# Side-chain swaps in a minibinder against a Fusobacterium necrophorum N-acetyltransferase domain-containing protein

Target sequence: MRELTKREIEEKEEYIKTLRGKEEYKFYFSDESLNMPVRAWMDGGYYIDLTEYAGTFFLGAIKLQEEANSFGVVALIRQLVEEYGELCLWCYKENKQSMRFHDTFERSKKWNVKRFVDKKISLIMIERWENEKLGKFKKRI

Starting binder: MKKRSGANYLELEFDIYSNKGNKRIRLVVEVPLPPDFTPEELEDSPEYLFILLAVVIKVLKKYLR

All structures and binding outcomes here are predictions drawn from modelled interfaces, and none was measured.

Design 1. I57Y made the modelled interaction much weaker. Ile57, in the binder's second helix, had rested against the target's Thr56 and Phe58, and the tyrosine version could not be placed reliably. A long, polar-tipped ring was probably too much for this space.

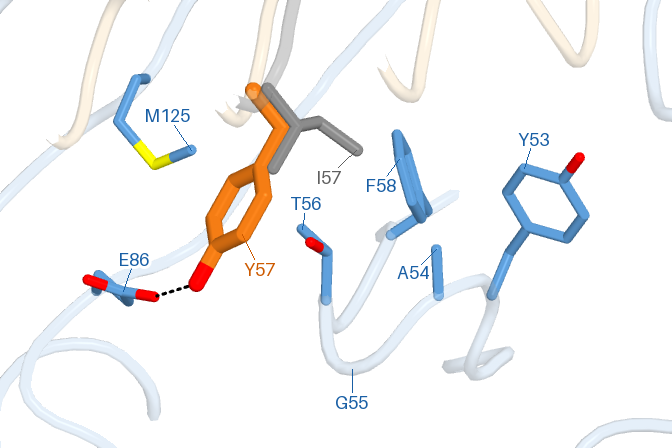
I57Y near the target's Thr56, Phe58 and Met125, with the old side chain gray, the new one orange and target residues blue. Each close-up shows one of several predicted models, with close polar atoms joined by dashes; the discussion ignores those that don't recur across predictions.

Design 2. With F14K, in the binder's first strand, computed binding went down. Lysine still touched the target's Phe116, as phenylalanine had, and added a salt bridge to its Asp118. The ion pair apparently did not repay the loss of a hydrophobic side chain beside that ring.

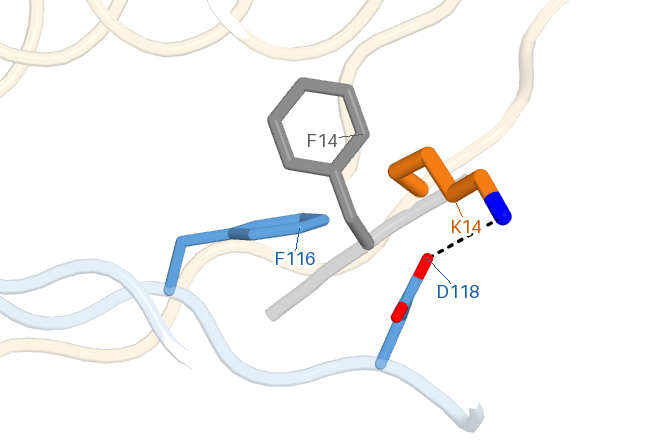
F14K beside the target's Phe116 and Asp118.

Design 3. L49V, in the second helix, improved the modelled interface and became the working design. Valine kept leucine's contacts with the target's Trp90 and Ile121 and also reached Tyr92. The binder's Leu53 gained the target's Ile121 and Leu123, although the binder's Asp44 lost a salt bridge and its Val56 lost a contact. The shorter side chain may have let the helix settle more snugly.

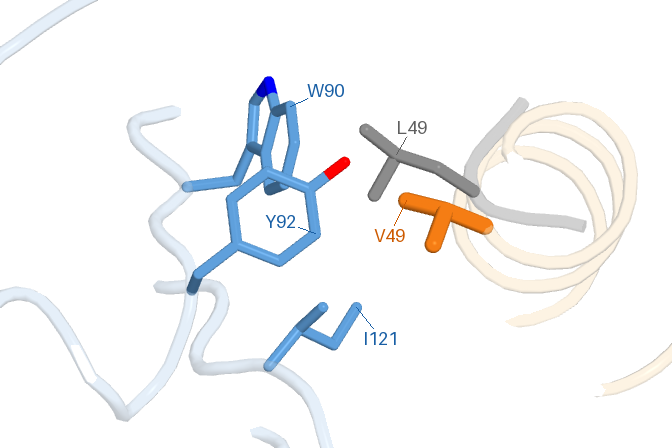
L49V with the target's Trp90, Tyr92 and Ile121.

Design 4. F14L and L60E together were predicted to be advantageous, and both joined the working design. Leu14 gave up phenylalanine's contact with the target's Phe116 and only grazed Val117 and Asp118. In the second helix, Glu60 kept leucine's contacts with the target's Lys114 and Met125, added Phe116 and formed a salt bridge to Lys114, despite the like charges of Glu86 and Glu127 nearby. The binder shifted, and its Asp15 and Asn19 made new hydrogen bonds to the target's backbone. Neither swap could be credited alone.

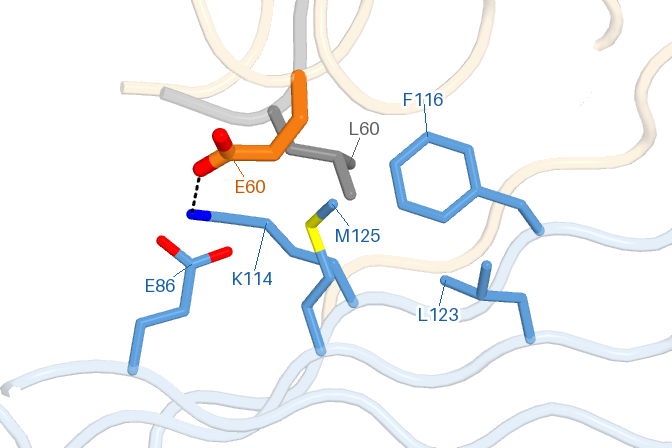
L60E among the target's Glu86, Lys114, Phe116 and Met125.

Design 5. Y17Q, in the first strand, sent computed binding sharply down. Like tyrosine, glutamine touched the target's Glu106 and paired backbone to backbone with its Arg115. However, the binder's Asn19 lost hydrogen bonds to the target's Ser108, Trp111 and Val113, so the ring may have helped hold this stretch in position.

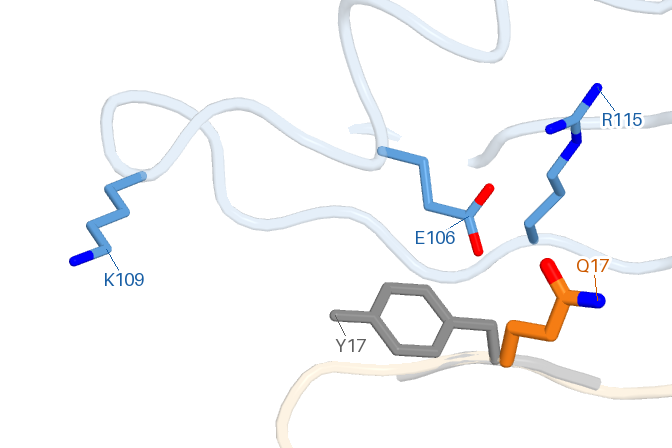
Y17Q near the target's Glu106, Lys109 and Arg115.

Design 6. The modelled interaction got weaker with S18W, in the same strand. Serine had only brushed the target's Val113 and Lys114. Tryptophan lay against Lys114, but the binder's Asn19 lost touch with the target's Trp129, suggesting that the added bulk disturbed its neighbour.

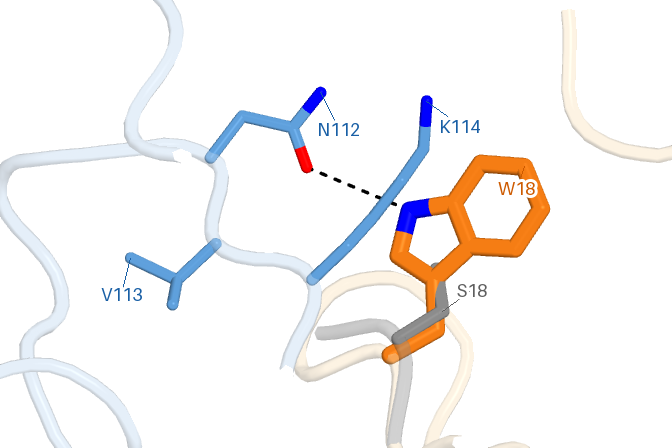
S18W beside the target's Asn112, Val113 and Lys114.

Design 7. E47A was predicted to be tolerated, with about the same computed binding, and was not kept. Neither side chain at this second-helix position made a lasting contact with the target, which probably explained the indifference, although the binder's Phe50 stopped leaning on the target's Tyr53.

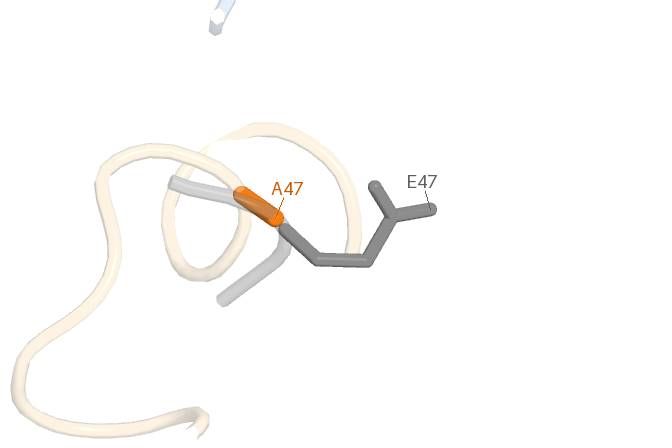
E47A, with no target residue near enough to be drawn.

Design 8. Combining A7D and L53N was predicted to be highly damaging, and no dependable complex emerged. The binder's Ala7 sat in a loop without a consistent target contact, whereas its Leu53 lay against the target's Tyr53 and Phe58. A polar amide among aromatic rings seemed the likelier cause, but the swaps were not separated.

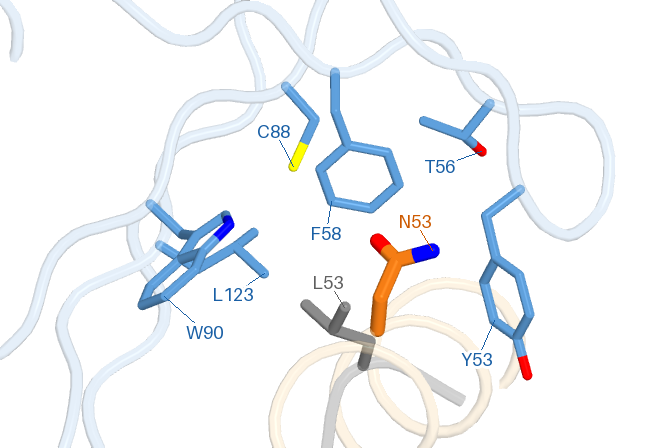
L53N amid the target's Tyr53, Phe58, Trp90 and Leu123.

Design 9. N19T, in the loop after the first strand, was expected to hurt. Asparagine had hydrogen-bonded to the target's backbone at Ser108, Trp111 and Val113 and touched Trp129. Threonine kept only the bonds to Val113, and the binder's Lys20 also lost Trp129. The short hydroxyl side chain apparently could not match the amide's reach.

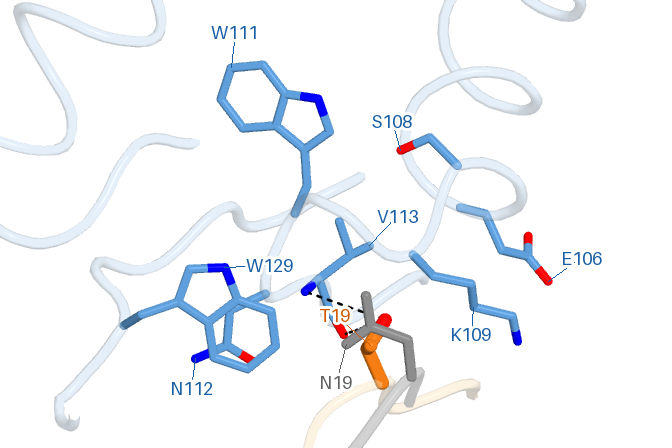
N19T with the target's Ser108, Trp111, Val113 and Trp129.

Design 10. The modelled interface deteriorated greatly with D44P, in the first helix. Aspartate had been in slight contact with the target's Lys120. Proline met the target's Tyr92 instead, and the binder's Leu53 came away from the target's Tyr53. Proline restricts the backbone and lacks an amide hydrogen, so it may have distorted the approach to the second helix.

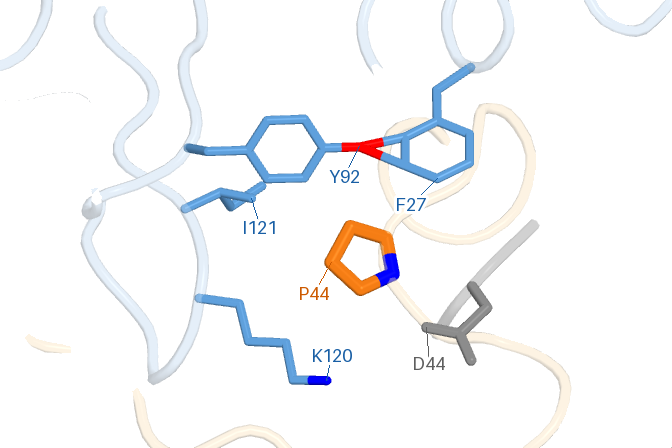
D44P near the target's Tyr92 and Lys120, with the old binder superimposed on the new pose.

Design 11. Computed binding fell steeply with Y48Q, in the second helix. Tyrosine had hydrogen-bonded to the target's Asp118 and lain against it and Ile121, while glutamine offered only a hydrogen bond to Lys120. The binder moved, and its Asn19 lost bonds to the target's Ser108 and Val113. New salt bridges from the binder's Lys61 and Arg65 did not compensate, suggesting that the ring had steadied the pose.

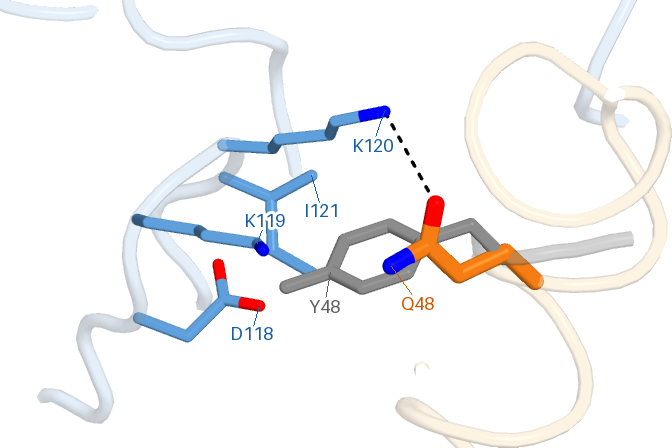
Y48Q beside the target's Asp118, Lys120 and Ile121.

Design 12. L12K, in the first strand, made the modelled interaction stronger and was carried into the working design. Leucine had scarcely reached the target's Asp118, whereas lysine formed a salt bridge with it. The binder's Leu14, Ile16 and Ser18 gained contacts with the target's Phe116 or Lys114, though its Asp15, Glu43 and Tyr48 lost polar contacts. Unlike at position 14, lysine here replaced a side chain that did little at the interface, which may explain the different result.

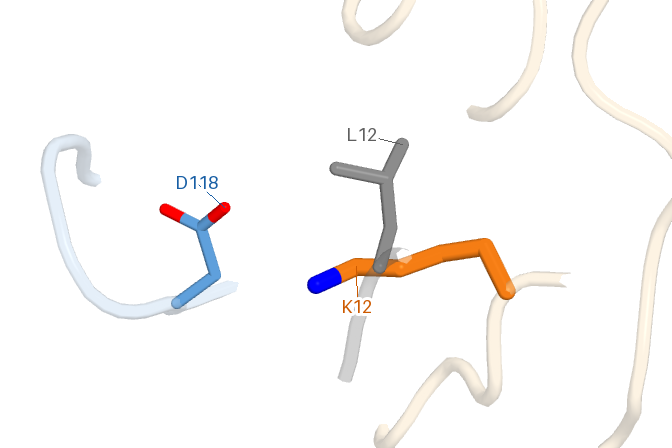
L12K with the target's Asp118.

Design 13. N19K was expected to hurt severely, and the model found no trustworthy placement for the binder. Asparagine had tied this loop to the target's backbone at Ser108, Trp111 and Val113. With threonine also falling short, the site appeared to need the amide's particular length and hydrogen-bonding geometry.

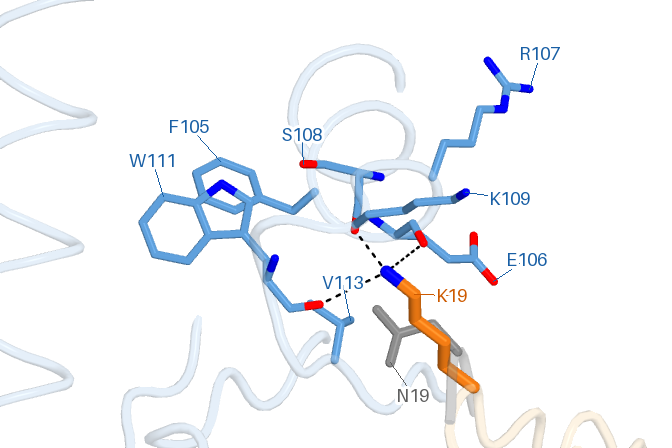
N19K near the target's Ser108, Trp111 and Val113.

Design 14. R65F, at the binder's C-terminus, weakened the modelled interaction greatly. Arginine had formed salt bridges with the target's Glu86 and Glu127, while phenylalanine found no stable partner. The pose changed, and the first strand lost side-chain contacts with the target's Lys114 and Phe116. An uncharged ring presumably had little to offer this acidic patch.

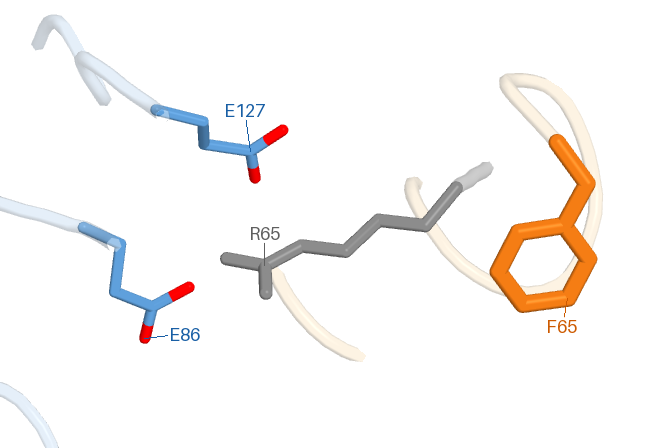
R65F with the target's Glu86 and Glu127.

Design 15. S18D with F50Y drove computed binding far down and left the complex without a credible pose. The binder's Ser18 had touched the target's Lys114. Its Phe50, in the second helix, had nestled against the target's Phe27, Tyr28 and Tyr53. A hydroxyl might have crowded that aromatic cluster, or aspartate might have upset the strand, and the two effects could not be told apart.

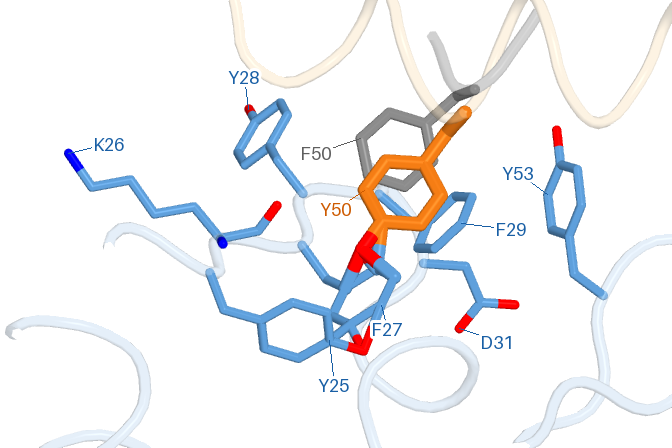
F50Y among the target's Phe27, Tyr28 and Tyr53.

Design 16. Under L53I and V56R, both in the second helix, the modelled interface deteriorated badly, with no convincing docked structure. The binder's Leu53 had contacted the target's Phe58, Trp90, Ile121 and Leu123, and its Val56 the target's Phe116, Leu123 and Met125. Forcing a long, charged arginine into this hydrophobic patch was a plausible cause, but isoleucine's different branching could also have contributed.

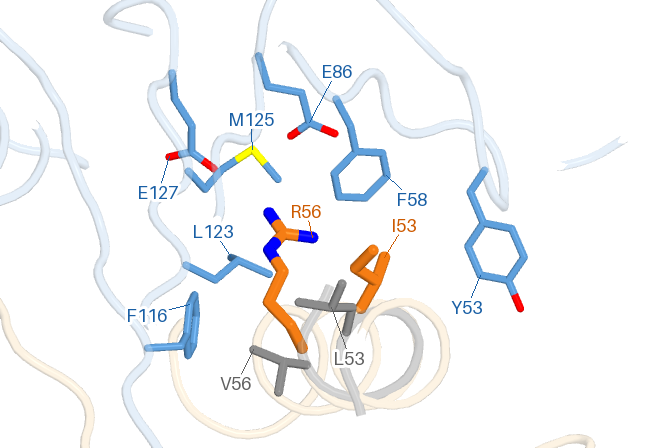
L53I and V56R near the target's Phe58, Phe116, Leu123 and Met125.

Design 17. I16L, in the first strand, was predicted to be very damaging. Isoleucine had touched the target's Lys114 and Phe116, and leucine kept only Phe116. The binder's Leu14 and Leu52 also lost that ring, and its Ser18 lost Lys114. Beta-branched residues favor strands, so isoleucine may have held its neighbours in place.

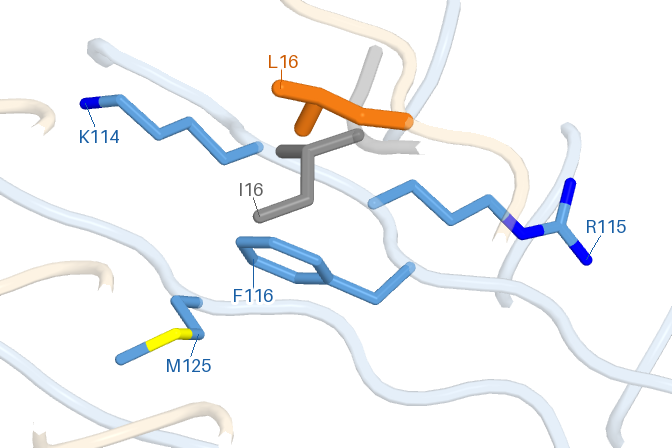
I16L beside the target's Lys114 and Phe116.

Design 18. With Y17I, the modelled interaction became far weaker. Isoleucine preserved tyrosine's contact with the target's Glu106 and the backbone bond to Arg115, and the only loss was between the binder's Ser18 and the target's Lys114. These contacts did not explain so large a drop.

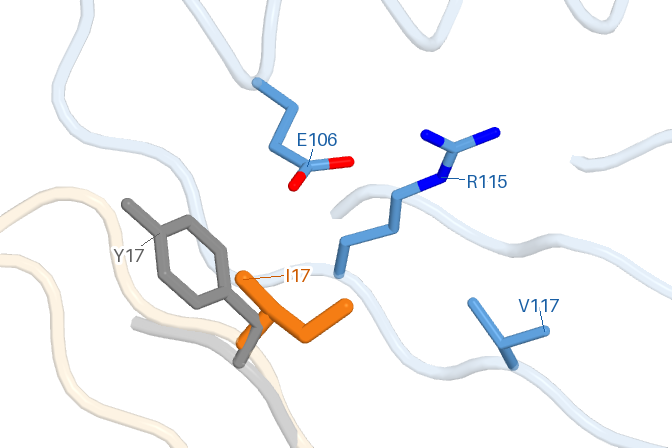
Y17I near the target's Glu106, Arg115 and Val117.

Design 19. Y17D lowered computed binding drastically, and the binder's position became uncertain. Aspartate put a negative charge where tyrosine had met the target's Glu106, which may have added repulsion. Since glutamine and isoleucine also fared much worse, loss of the broad aromatic ring was the more general inference.

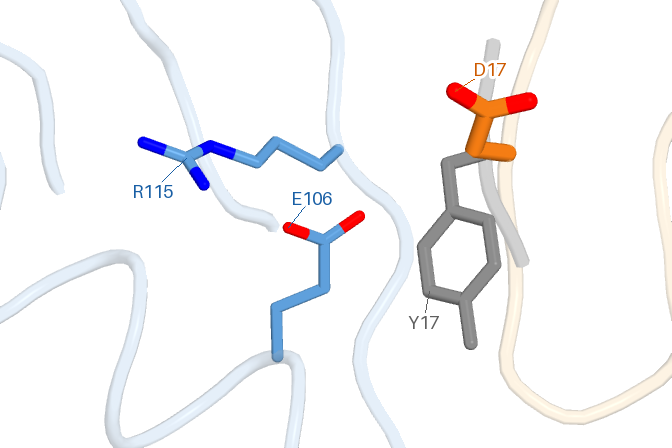
Y17D with the target's Glu106 and Arg115.

The best overall was design 12, which carried L12K, F14L, L49V and L60E. Its interface was modelled with confidence, and its predicted binding was far stronger than the starting binder's.

Final binder: MKKRSGANYLEKELDIYSNKGNKRIRLVVEVPLPPDFTPEELEDSPEYVFILLAVVIKVEKKYLR

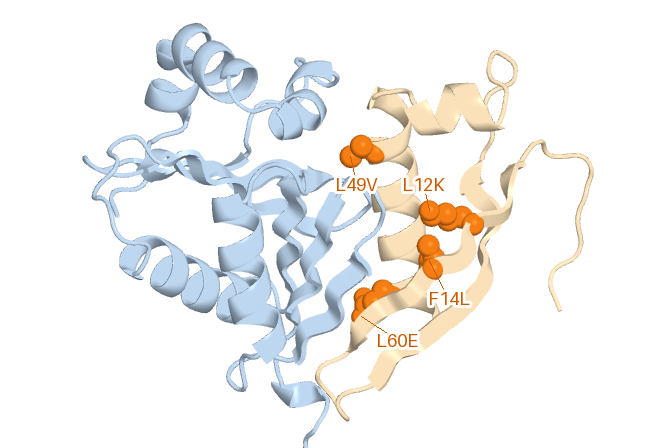
The whole final complex, with the target pale blue, the binder pale orange and side chains that differ from the start as orange spheres.

For this target, the predictions favored a hydrophobic helix face alongside a paired strand. On the binder's helix, that meant compact Val49 at the target's Trp90 and Ile121, and Phe50 in the aromatic cluster around the target's Tyr53. The binder's aliphatic Leu53, Val56 and Ile57 covered the patch around the target's Phe58, Leu123 and Met125, and its Tyr48 was best left aromatic. Along the binder's strand and following loop, the models preferred nonpolar Leu14 and beta-branched Ile16 at the target's Phe116, then tyrosine at 17, a small residue at 18, and asparagine at 19 to bond with the target's backbone.

Charges were favored at the margins, with the binder's Lys12 facing the target's Asp118 and its Lys61 and Arg65 facing the acidic patch of Glu86 and Glu127. The binder's Glu60 paired with the target's Lys114, though its benefit was never isolated. The predictions argued against tyrosine at 57, proline at 44, lysine at 14 and phenylalanine at 65, and against every replacement tried for Ile16, Tyr17 or Asn19. Polar or charged residues at 53 and 56 also looked risky, although they were tested only alongside other swaps.